# Mutating a nanobody against CPL3

Our target was RNA polymerase II C-terminal domain phosphatase-like 3 (CPL3) from Arabidopsis thaliana.

Target sequence: FASQKLSLVLDIDHTLLNSAKFNEVESRHEEILRKKEEQDREKPYRHLFRFLHMGMWTKLRPGIWNFLEKASKLYELHLYTMGNKLYATEMAKLLDPKGVLFNGRVISKGDDGDPLDGDERVPKSKDLEGVMGMESSVVIIDDSVRVWPQHKMNLIAVERYLYFPCSRRQFGLLGPSLLEL

Starting nanobody, numbered sequentially along the chain: EVQLVESGGGLVQPGGSLRLSCAASGFTFSDYWMAWYRQAPGKGRELVAGISYSGSTSYADSVKGRFTISRDNAKNTLYLQMNSLRPEDTAVYYCARYEYPFSGDSFDYWGQGTLVTVSS

In silico complex, binder last:
Amino acid sequence: FASQKLSLVLDIDHTLLNSAKFNEVESRHEEILRKKEEQDREKPYRHLFRFLHMGMWTKLRPGIWNFLEKASKLYELHLYTMGNKLYATEMAKLLDPKGVLFNGRVISKGDDGDPLDGDERVPKSKDLEGVMGMESSVVIIDDSVRVWPQHKMNLIAVERYLYFPCSRRQFGLLGPSLLEL
Amino acid sequence: EVQLVESGGGLVQPGGSLRLSCAASGFTFSDYWMAWYRQAPGKGRELVAGISYSGSTSYADSVKGRFTISRDNAKNTLYLQMNSLRPEDTAVYYCARYEYPFSGDSFDYWGQGTLVTVSS
């Protein structure tokens, strides 16, 4: 263990980034987003993406690139999302274009369970079953405490990153989103 | 009201082919990500294939190269072409709509399923 890094398990949505479908973005906000995306292309590291093939906007949390660089030196990084495999794969490529951060350590739970036989409103949960290493040596960063019914001692809960107005409404929050400020 | 109706299942021998269809109504089909799921007896559901709003695709490793997901937005129909079928492909296949593909609330509507049986 002295020669092994600790494991860092990172949630994606509302932790590292925020995504919104095109049909959830009002026309007035779409215009703002397109201008911001053009300006963002001039930066050394981009934070705002328009994915035509997925029909969505994705905004990376400020400081994410510096965080991933530093964290990769200290931790063995894992991505762990309640999203589906298609989405998880695309976000992993976005966050790790050279494939040197996660090395296939991407867990997606959005395709698990049986929504047809059960209440679709029953929350799915995360656990460390698919994460290599000693459980006591794992750090978890996630905006949702509820999805970790086990492993709360490993969890560092962070403030939700809600950039798009539709994301704020999803959580029943009043006031402007970060896009609107 | 949102409706998803699967068809095209049946009994087929190993090595055979089937084409599944999912007729969608009650929503703007072209705005949504869609997927095929399957559930074999005694197993949990697994993603078979997914297709984005604009046609980008993803496949489970177990079906890659054998199955093709596609969509026809003019007909509001999702397809799964299944070739080189194996006994382990036996399952009920479900068409699903993604509401939030980036969270655990990704699916909000599912069809009733169509049974595919692959046996000699």

All structures and binding changes here came from a model's prediction of each interface, not from measurement.

## S52Y, S103G and S106W

Let's begin with three binder serines: Ser52 in CDR2, and Ser103 and Ser106 in CDR3. We couldn't say what they touched, since the model had no reliable placement for the starting nanobody.

With these mutations, predicted affinity increased greatly, giving us our working design. The new Tyr52 lay against target His53, Leu86 and Glu90 and hydrogen-bonded to that glutamate. Binder Gly103 only grazed the target, and Trp106 found no consistent partner. The tyrosine's ring and hydroxyl made it a plausible anchor, though all three mutations arrived together.

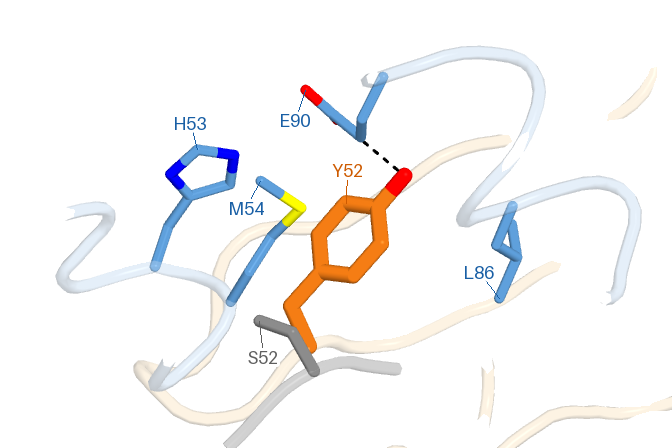
S52Y, with the old side chain in gray, the new one in orange, and target His53, Met54, Leu86 and Glu90 in blue. Each close-up shows one of several predicted models, with close polar atoms joined by dashes; the text goes by what most predictions agree on, which may be fewer bonds.

## G44K, F102Y and W106Y

Of the binder residues changed next, only Phe102 had steady contacts, with target Asp13, Ser19, Met56 and Tyr87.

The modelled interface improved, so all three mutations stayed. The nanobody shifted: its Tyr102 hydrogen-bonded to target Glu24 and leaned on Gln170, while its Tyr100 gained a hydrogen bond to target Asp13. Binder Lys44 and Tyr106 made only light contact. The added hydroxyl at 102 may have favored the new pose.

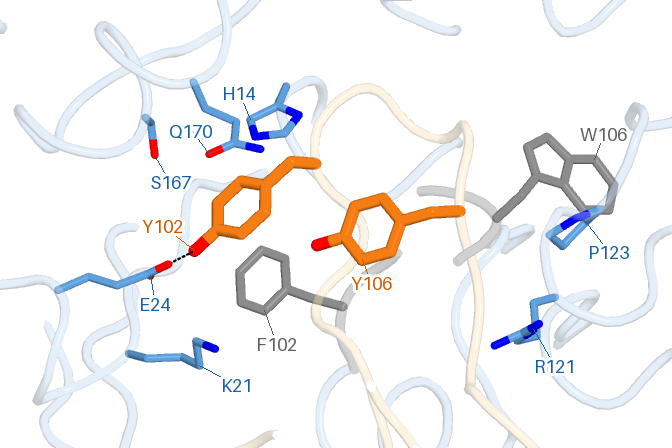
F102Y and W106Y near target Glu24, Arg121 and Gln170, with the old binder laid onto the new pose.

## S54G, L78V and D105G

Binder Ser54 rested on target His53, their backbones hydrogen-bonded, and binder Asp105 formed a salt bridge with target Arg146. Framework Leu78 had no lasting contact.

This combination was predicted to be very harmful and was dropped. The model could no longer place the nanobody reliably. Perhaps two new glycines loosened the loops, but we couldn't separate the causes here.

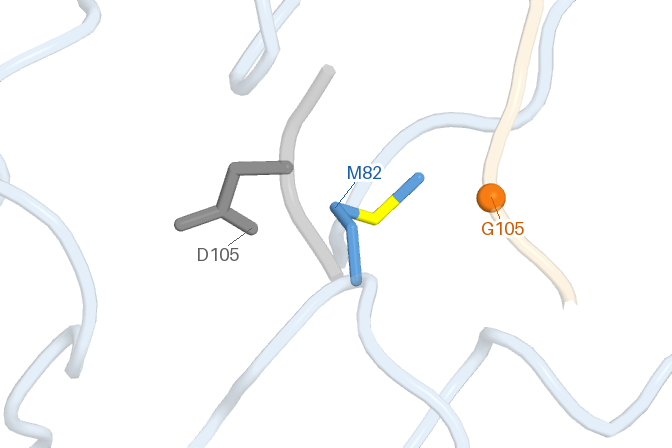
D105G and target Met82, with the old binder overlaid on the new pose.

## Y53S, Y100T and G104E

Now consider two binder tyrosines. Tyr53 covered target Phe22, Met54 and Gly55, while Tyr100 contacted target Asp13, Ser19, Met56 and Tyr87, hydrogen-bonding to the first two. Binder Gly104 just brushed target Met82 and Val147.

By the model, this design was less likely to bind, and the working design stood. In a shifted pose, binder Ser53 scarcely reached the target and Thr100 had no steady contact. Binder Glu104 hydrogen-bonded to target Ser144 but sat near target Asp11, Asp142 and Asp143. Lost packing and charge repulsion could both have contributed.

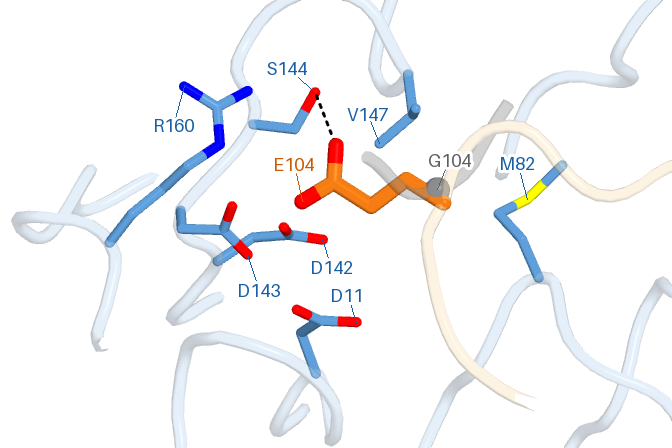
G104E with target Asp11, Asp142, Asp143 and Ser144.

## Y100T, G104E and F107T

Here Y100T and G104E returned, replacing the same well-packed tyrosine and lightly engaged glycine. They were joined by a mutation of binder Phe107, which lay against target Val122.

Predicted affinity decreased sharply, and nothing was kept. With no dependable pose, there were no contacts to explain why.

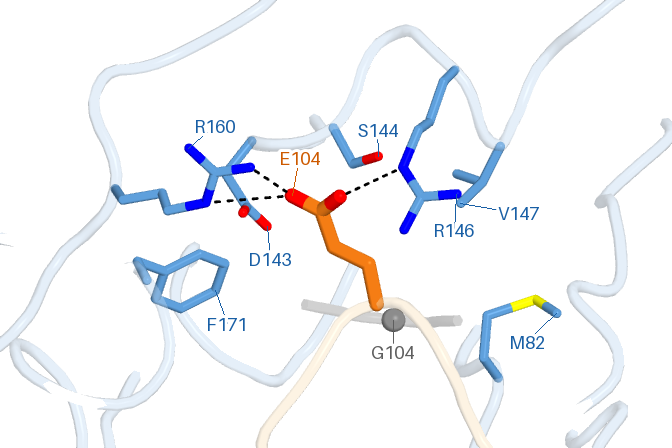
G104E with target Asp143, Ser144 and Arg146.

## P101S, D105G and F107T

Still in CDR3, Pro101 skimmed target Asp13, His14 and Gly83. Binder Asp105 and Phe107, you'll recall, engaged target Arg146 and Val122, respectively.

This set was predicted to be slightly helpful and became the working design. Binder Gly105 and Thr107 both hydrogen-bonded to target Asn84, the glycine backbone to backbone, and Thr107 also paired its backbone with target Gly110. Binder Ser101 hardly touched the target, but binder Glu99 gained a salt bridge to target Lys21. New polar contacts apparently just outweighed the lost ones. Notice that D105G and F107T had each appeared in a rejected design.

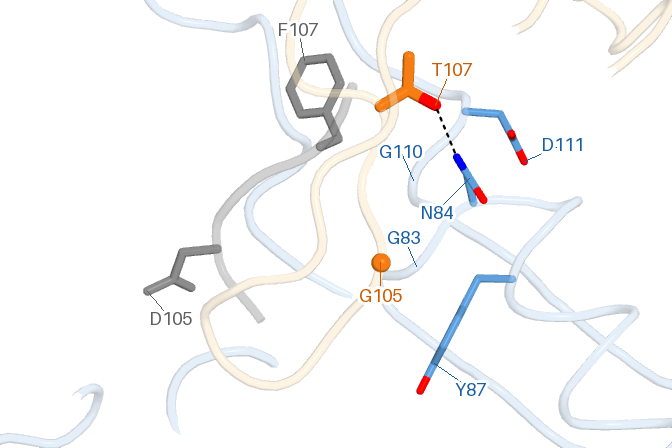
F107T and D105G near target Asn84 and Gly110, with the old binder laid onto the new pose.

## Y52H

Next came a single mutation, at the binder tyrosine that contacted target His53, Leu86 and Glu90.

Histidine was predicted to diminish binding severely, so Tyr52 stayed. The model lost any convincing placement of the nanobody. Presumably the shorter ring could not both fill the site and reach target Glu90, which supported our reading of tyrosine as an anchor.

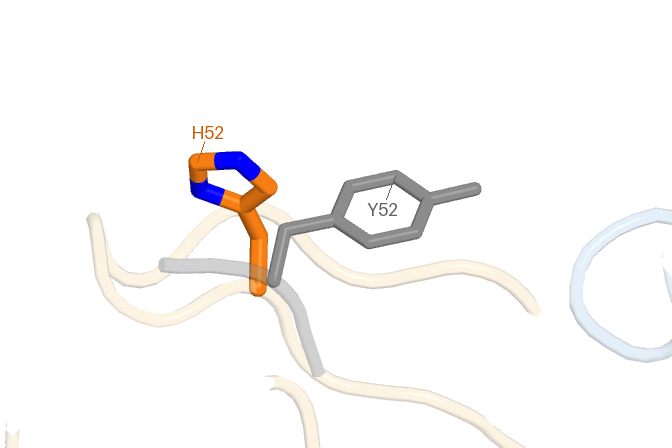
Y52H, with the old binder overlaid on the new pose.

## G104E

What about G104E alone? By now, binder Gly104 made only glancing contact with target Asp13.

The modelled interface deteriorated, and glycine remained. The glutamate found no steady partner, while binder Tyr53 and Ser54 traded their backbone pairing with target His53 for other hydrogen bonds. An acidic neighborhood, or the loop's need for glycine, might explain this. G104E may therefore have burdened both earlier designs that carried it.

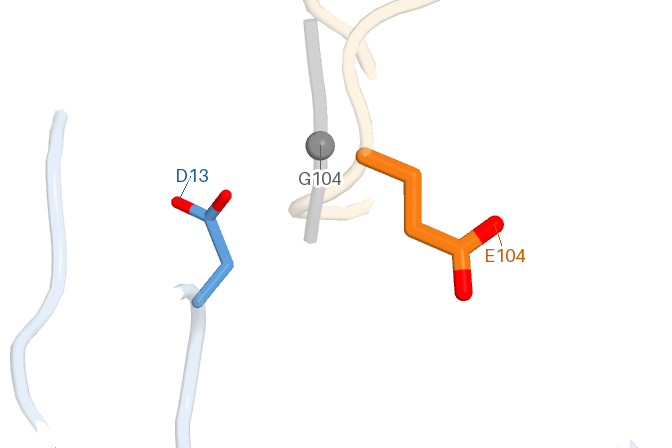
G104E and target Asp13.

## A60D and Y100T

Framework Ala60 had no regular contact with the target. Binder Tyr100 spread across target Asp13, Ser19, Lys21, Met56 and Tyr87, still hydrogen-bonding to Asp13 and the Ser19 backbone.

The pair was predicted to boost binding and was carried forward. Binder Thr100 kept only the packing on target Lys21 and Met56, and the backbone of binder Tyr102 gained a hydrogen bond to target Glu24. Binder Asp60 just reached target Lys85, perhaps adding some charge attraction. We couldn't divide the credit, but the large ring at 100 was dispensable in this setting.

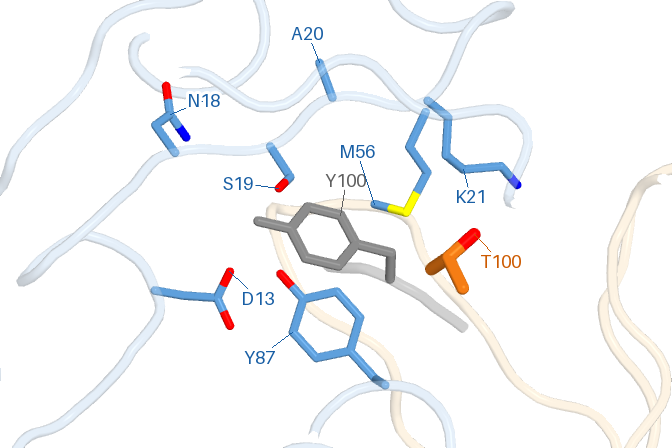
Y100T with target Asp13, Ser19, Lys21, Met56 and Tyr87.

## S54G

Back in CDR2, Ser54 still held target His53 through packing and a backbone hydrogen bond.

Glycine made the nanobody far less likely to bind, by the model, and was rejected. It retained only a trace of contact with target His53, and neighboring binder Tyr53 lost its own backbone bond to that residue. The serine probably held the loop in shape, and its loss could also account for the earlier triple mutant containing S54G.

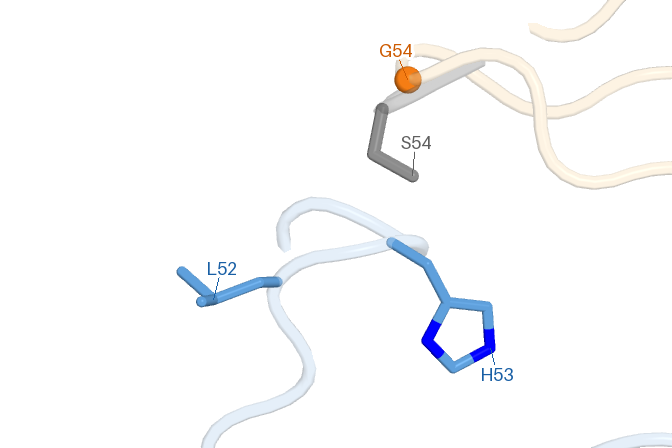
S54G with target Leu52 and His53.

## Y53V

One position over, binder Tyr53 lay across target Phe22, Met54 and Gly55 and paired its backbone with target His53.

The mutation was predicted to be harmless but offered no clear gain, so the working design kept tyrosine. Valine packed only against target Met54, while CDR3 picked up contacts with target His14, Glu24 and Arg121 that may have compensated.

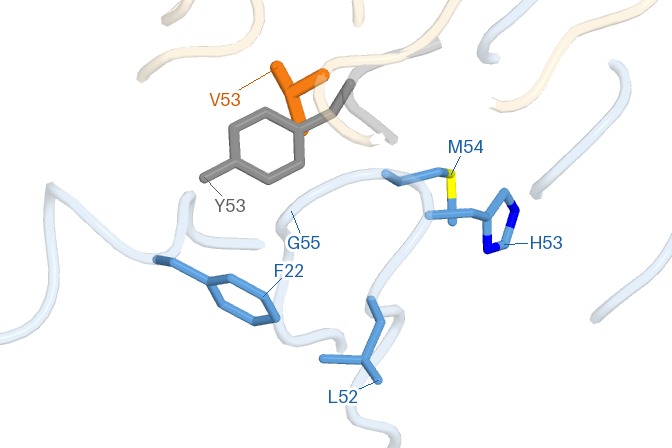
Y53V with target Phe22, His53, Met54 and Gly55.

## S56N

Further along CDR2, Ser56 made faint contact with target His53.

With asparagine, predicted affinity decreased, and the design was set aside. Binder Asn56 did pack against that histidine, but binder Tyr53 lost its backbone bond there, and framework Leu47 came off target Leu86. The larger side chain may have gained its contact by displacing others.

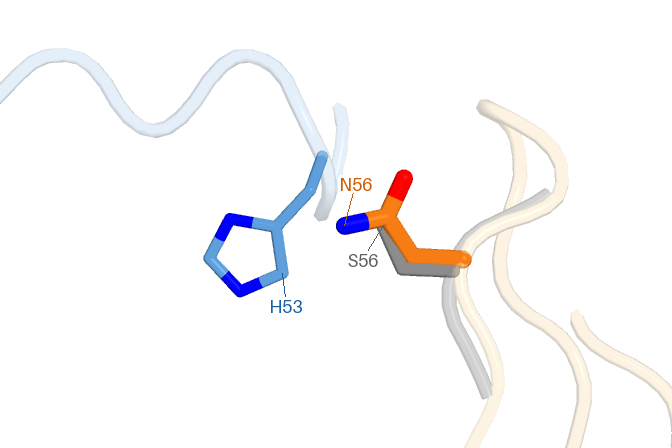
S56N and target His53.

## Y98V

At the base of CDR3, Tyr98 pressed against target Asn84 and Leu86.

The modelled interface improved, and valine entered the working design. It touched those two residues only lightly, but binder Thr107 gained a hydrogen bond to target Asn84. Removing bulk may have let the loop settle more comfortably around that asparagine.

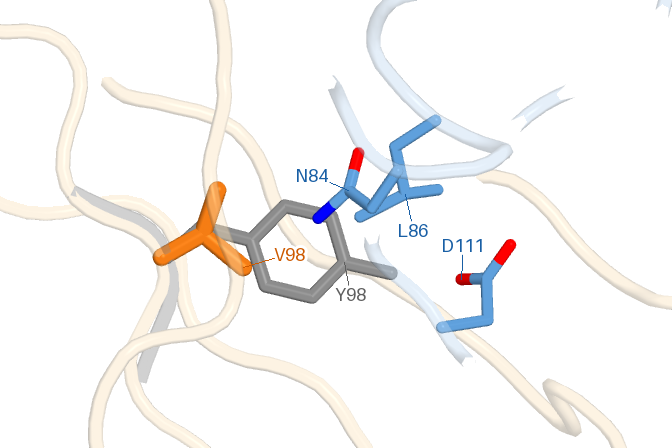
Y98V with target Asn84, Leu86 and Asp111.

## A35Y, V98L and S101N

These mutations enlarged three lightly engaged binder residues: Ala35 beside target Leu86, Val98 beside target Asn84 and Leu86, and Ser101 beside target Lys21 and Glu24.

Together they were predicted to diminish binding greatly, and none was kept. Binder Tyr35 packed against target Asn84 and Leu86, binder Asn101 hydrogen-bonded to target Lys21 and Gln170, and binder Leu98 made little contact. Meanwhile, binder Trp33 lost target Leu86 and binder Leu47 lost target Lys85. Crowding was a plausible cause, though no mutation was isolated.

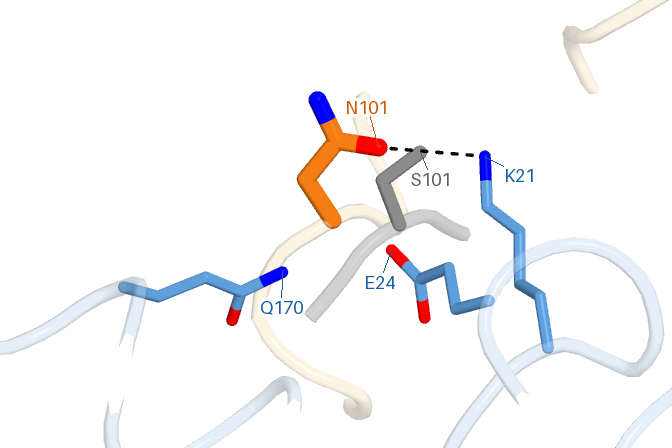
S101N with target Lys21, Glu24 and Gln170.

## W33M and G104V

In CDR1, Trp33 nestled among target Met54, Met56, Leu86 and Tyr87 and hydrogen-bonded to the Met54 backbone. Binder Gly104 used its own backbone to bond to target Asp13.

The pair was predicted to be harmful, leaving the working design unchanged. Binder Met33 packed only on target Met54, while binder Val104 lay against target Asp13 and Tyr87 without the hydrogen bond. Methionine probably could not replace the broad indole ring, although valine may have shared the blame.

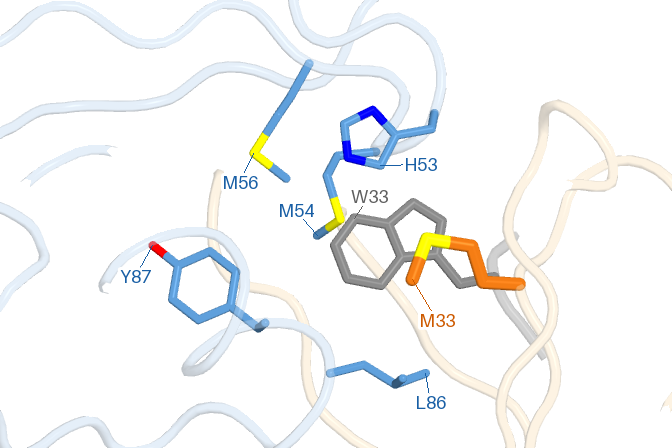
W33M with target Met54, Met56, Leu86 and Tyr87.

## The final design and what the predictions favored

The best design overall was the one completed by Y98V, with a confidently modelled interface and far higher predicted affinity than the start. It carried G44K, S52Y, A60D, Y98V, Y100T, P101S, F102Y, S103G, D105G, S106Y and F107T.

Final sequence: EVQLVESGGGLVQPGGSLRLSCAASGFTFSDYWMAWYRQAPGKKRELVAGIYYSGSTSYDDSVKGRFTISRDNAKNTLYLQMNSLRPEDTAVYYCARVETSYGGGYTDYWGQGTLVTVSS

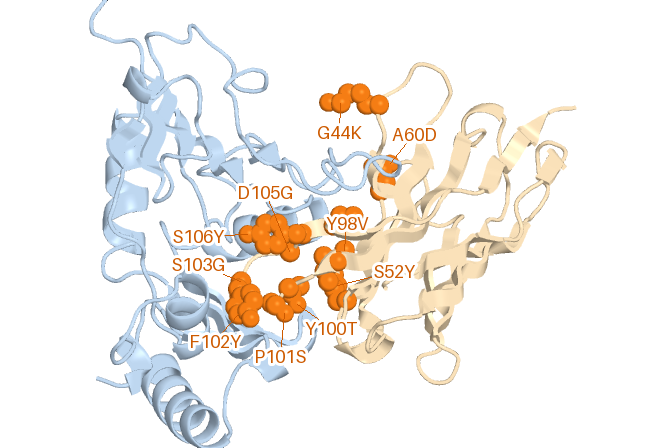
The final complex, with the target in pale blue, the binder in pale orange, and side chains that differ from the start as orange spheres.

So what did CPL3 want? The predictions favored aromatic binder residues that could also hydrogen-bond: tyrosine at 52 for target His53, Leu86 and Glu90, and probably tryptophan at 33 for the patch around target Met54. They favored serine at binder positions 54 and 56, beside target His53, while binder position 53 accepted tyrosine or valine.

In CDR3, they favored compact residues: valine at 98, glycine at 104 and, with less certain individual credit, Thr100, Gly105 and Thr107, the last two bonding to target Asn84. Binder Glu99 met target Lys21, and the framework contacted target Lys85, Leu86, Asp111 and Pro115, though the binder residues making those contacts were never varied.

By the model, the things to avoid in the binder were histidine at 52, glycine at 54, asparagine at 56, glutamate at 104 and, probably, extra bulk facing target Asn84 and Leu86.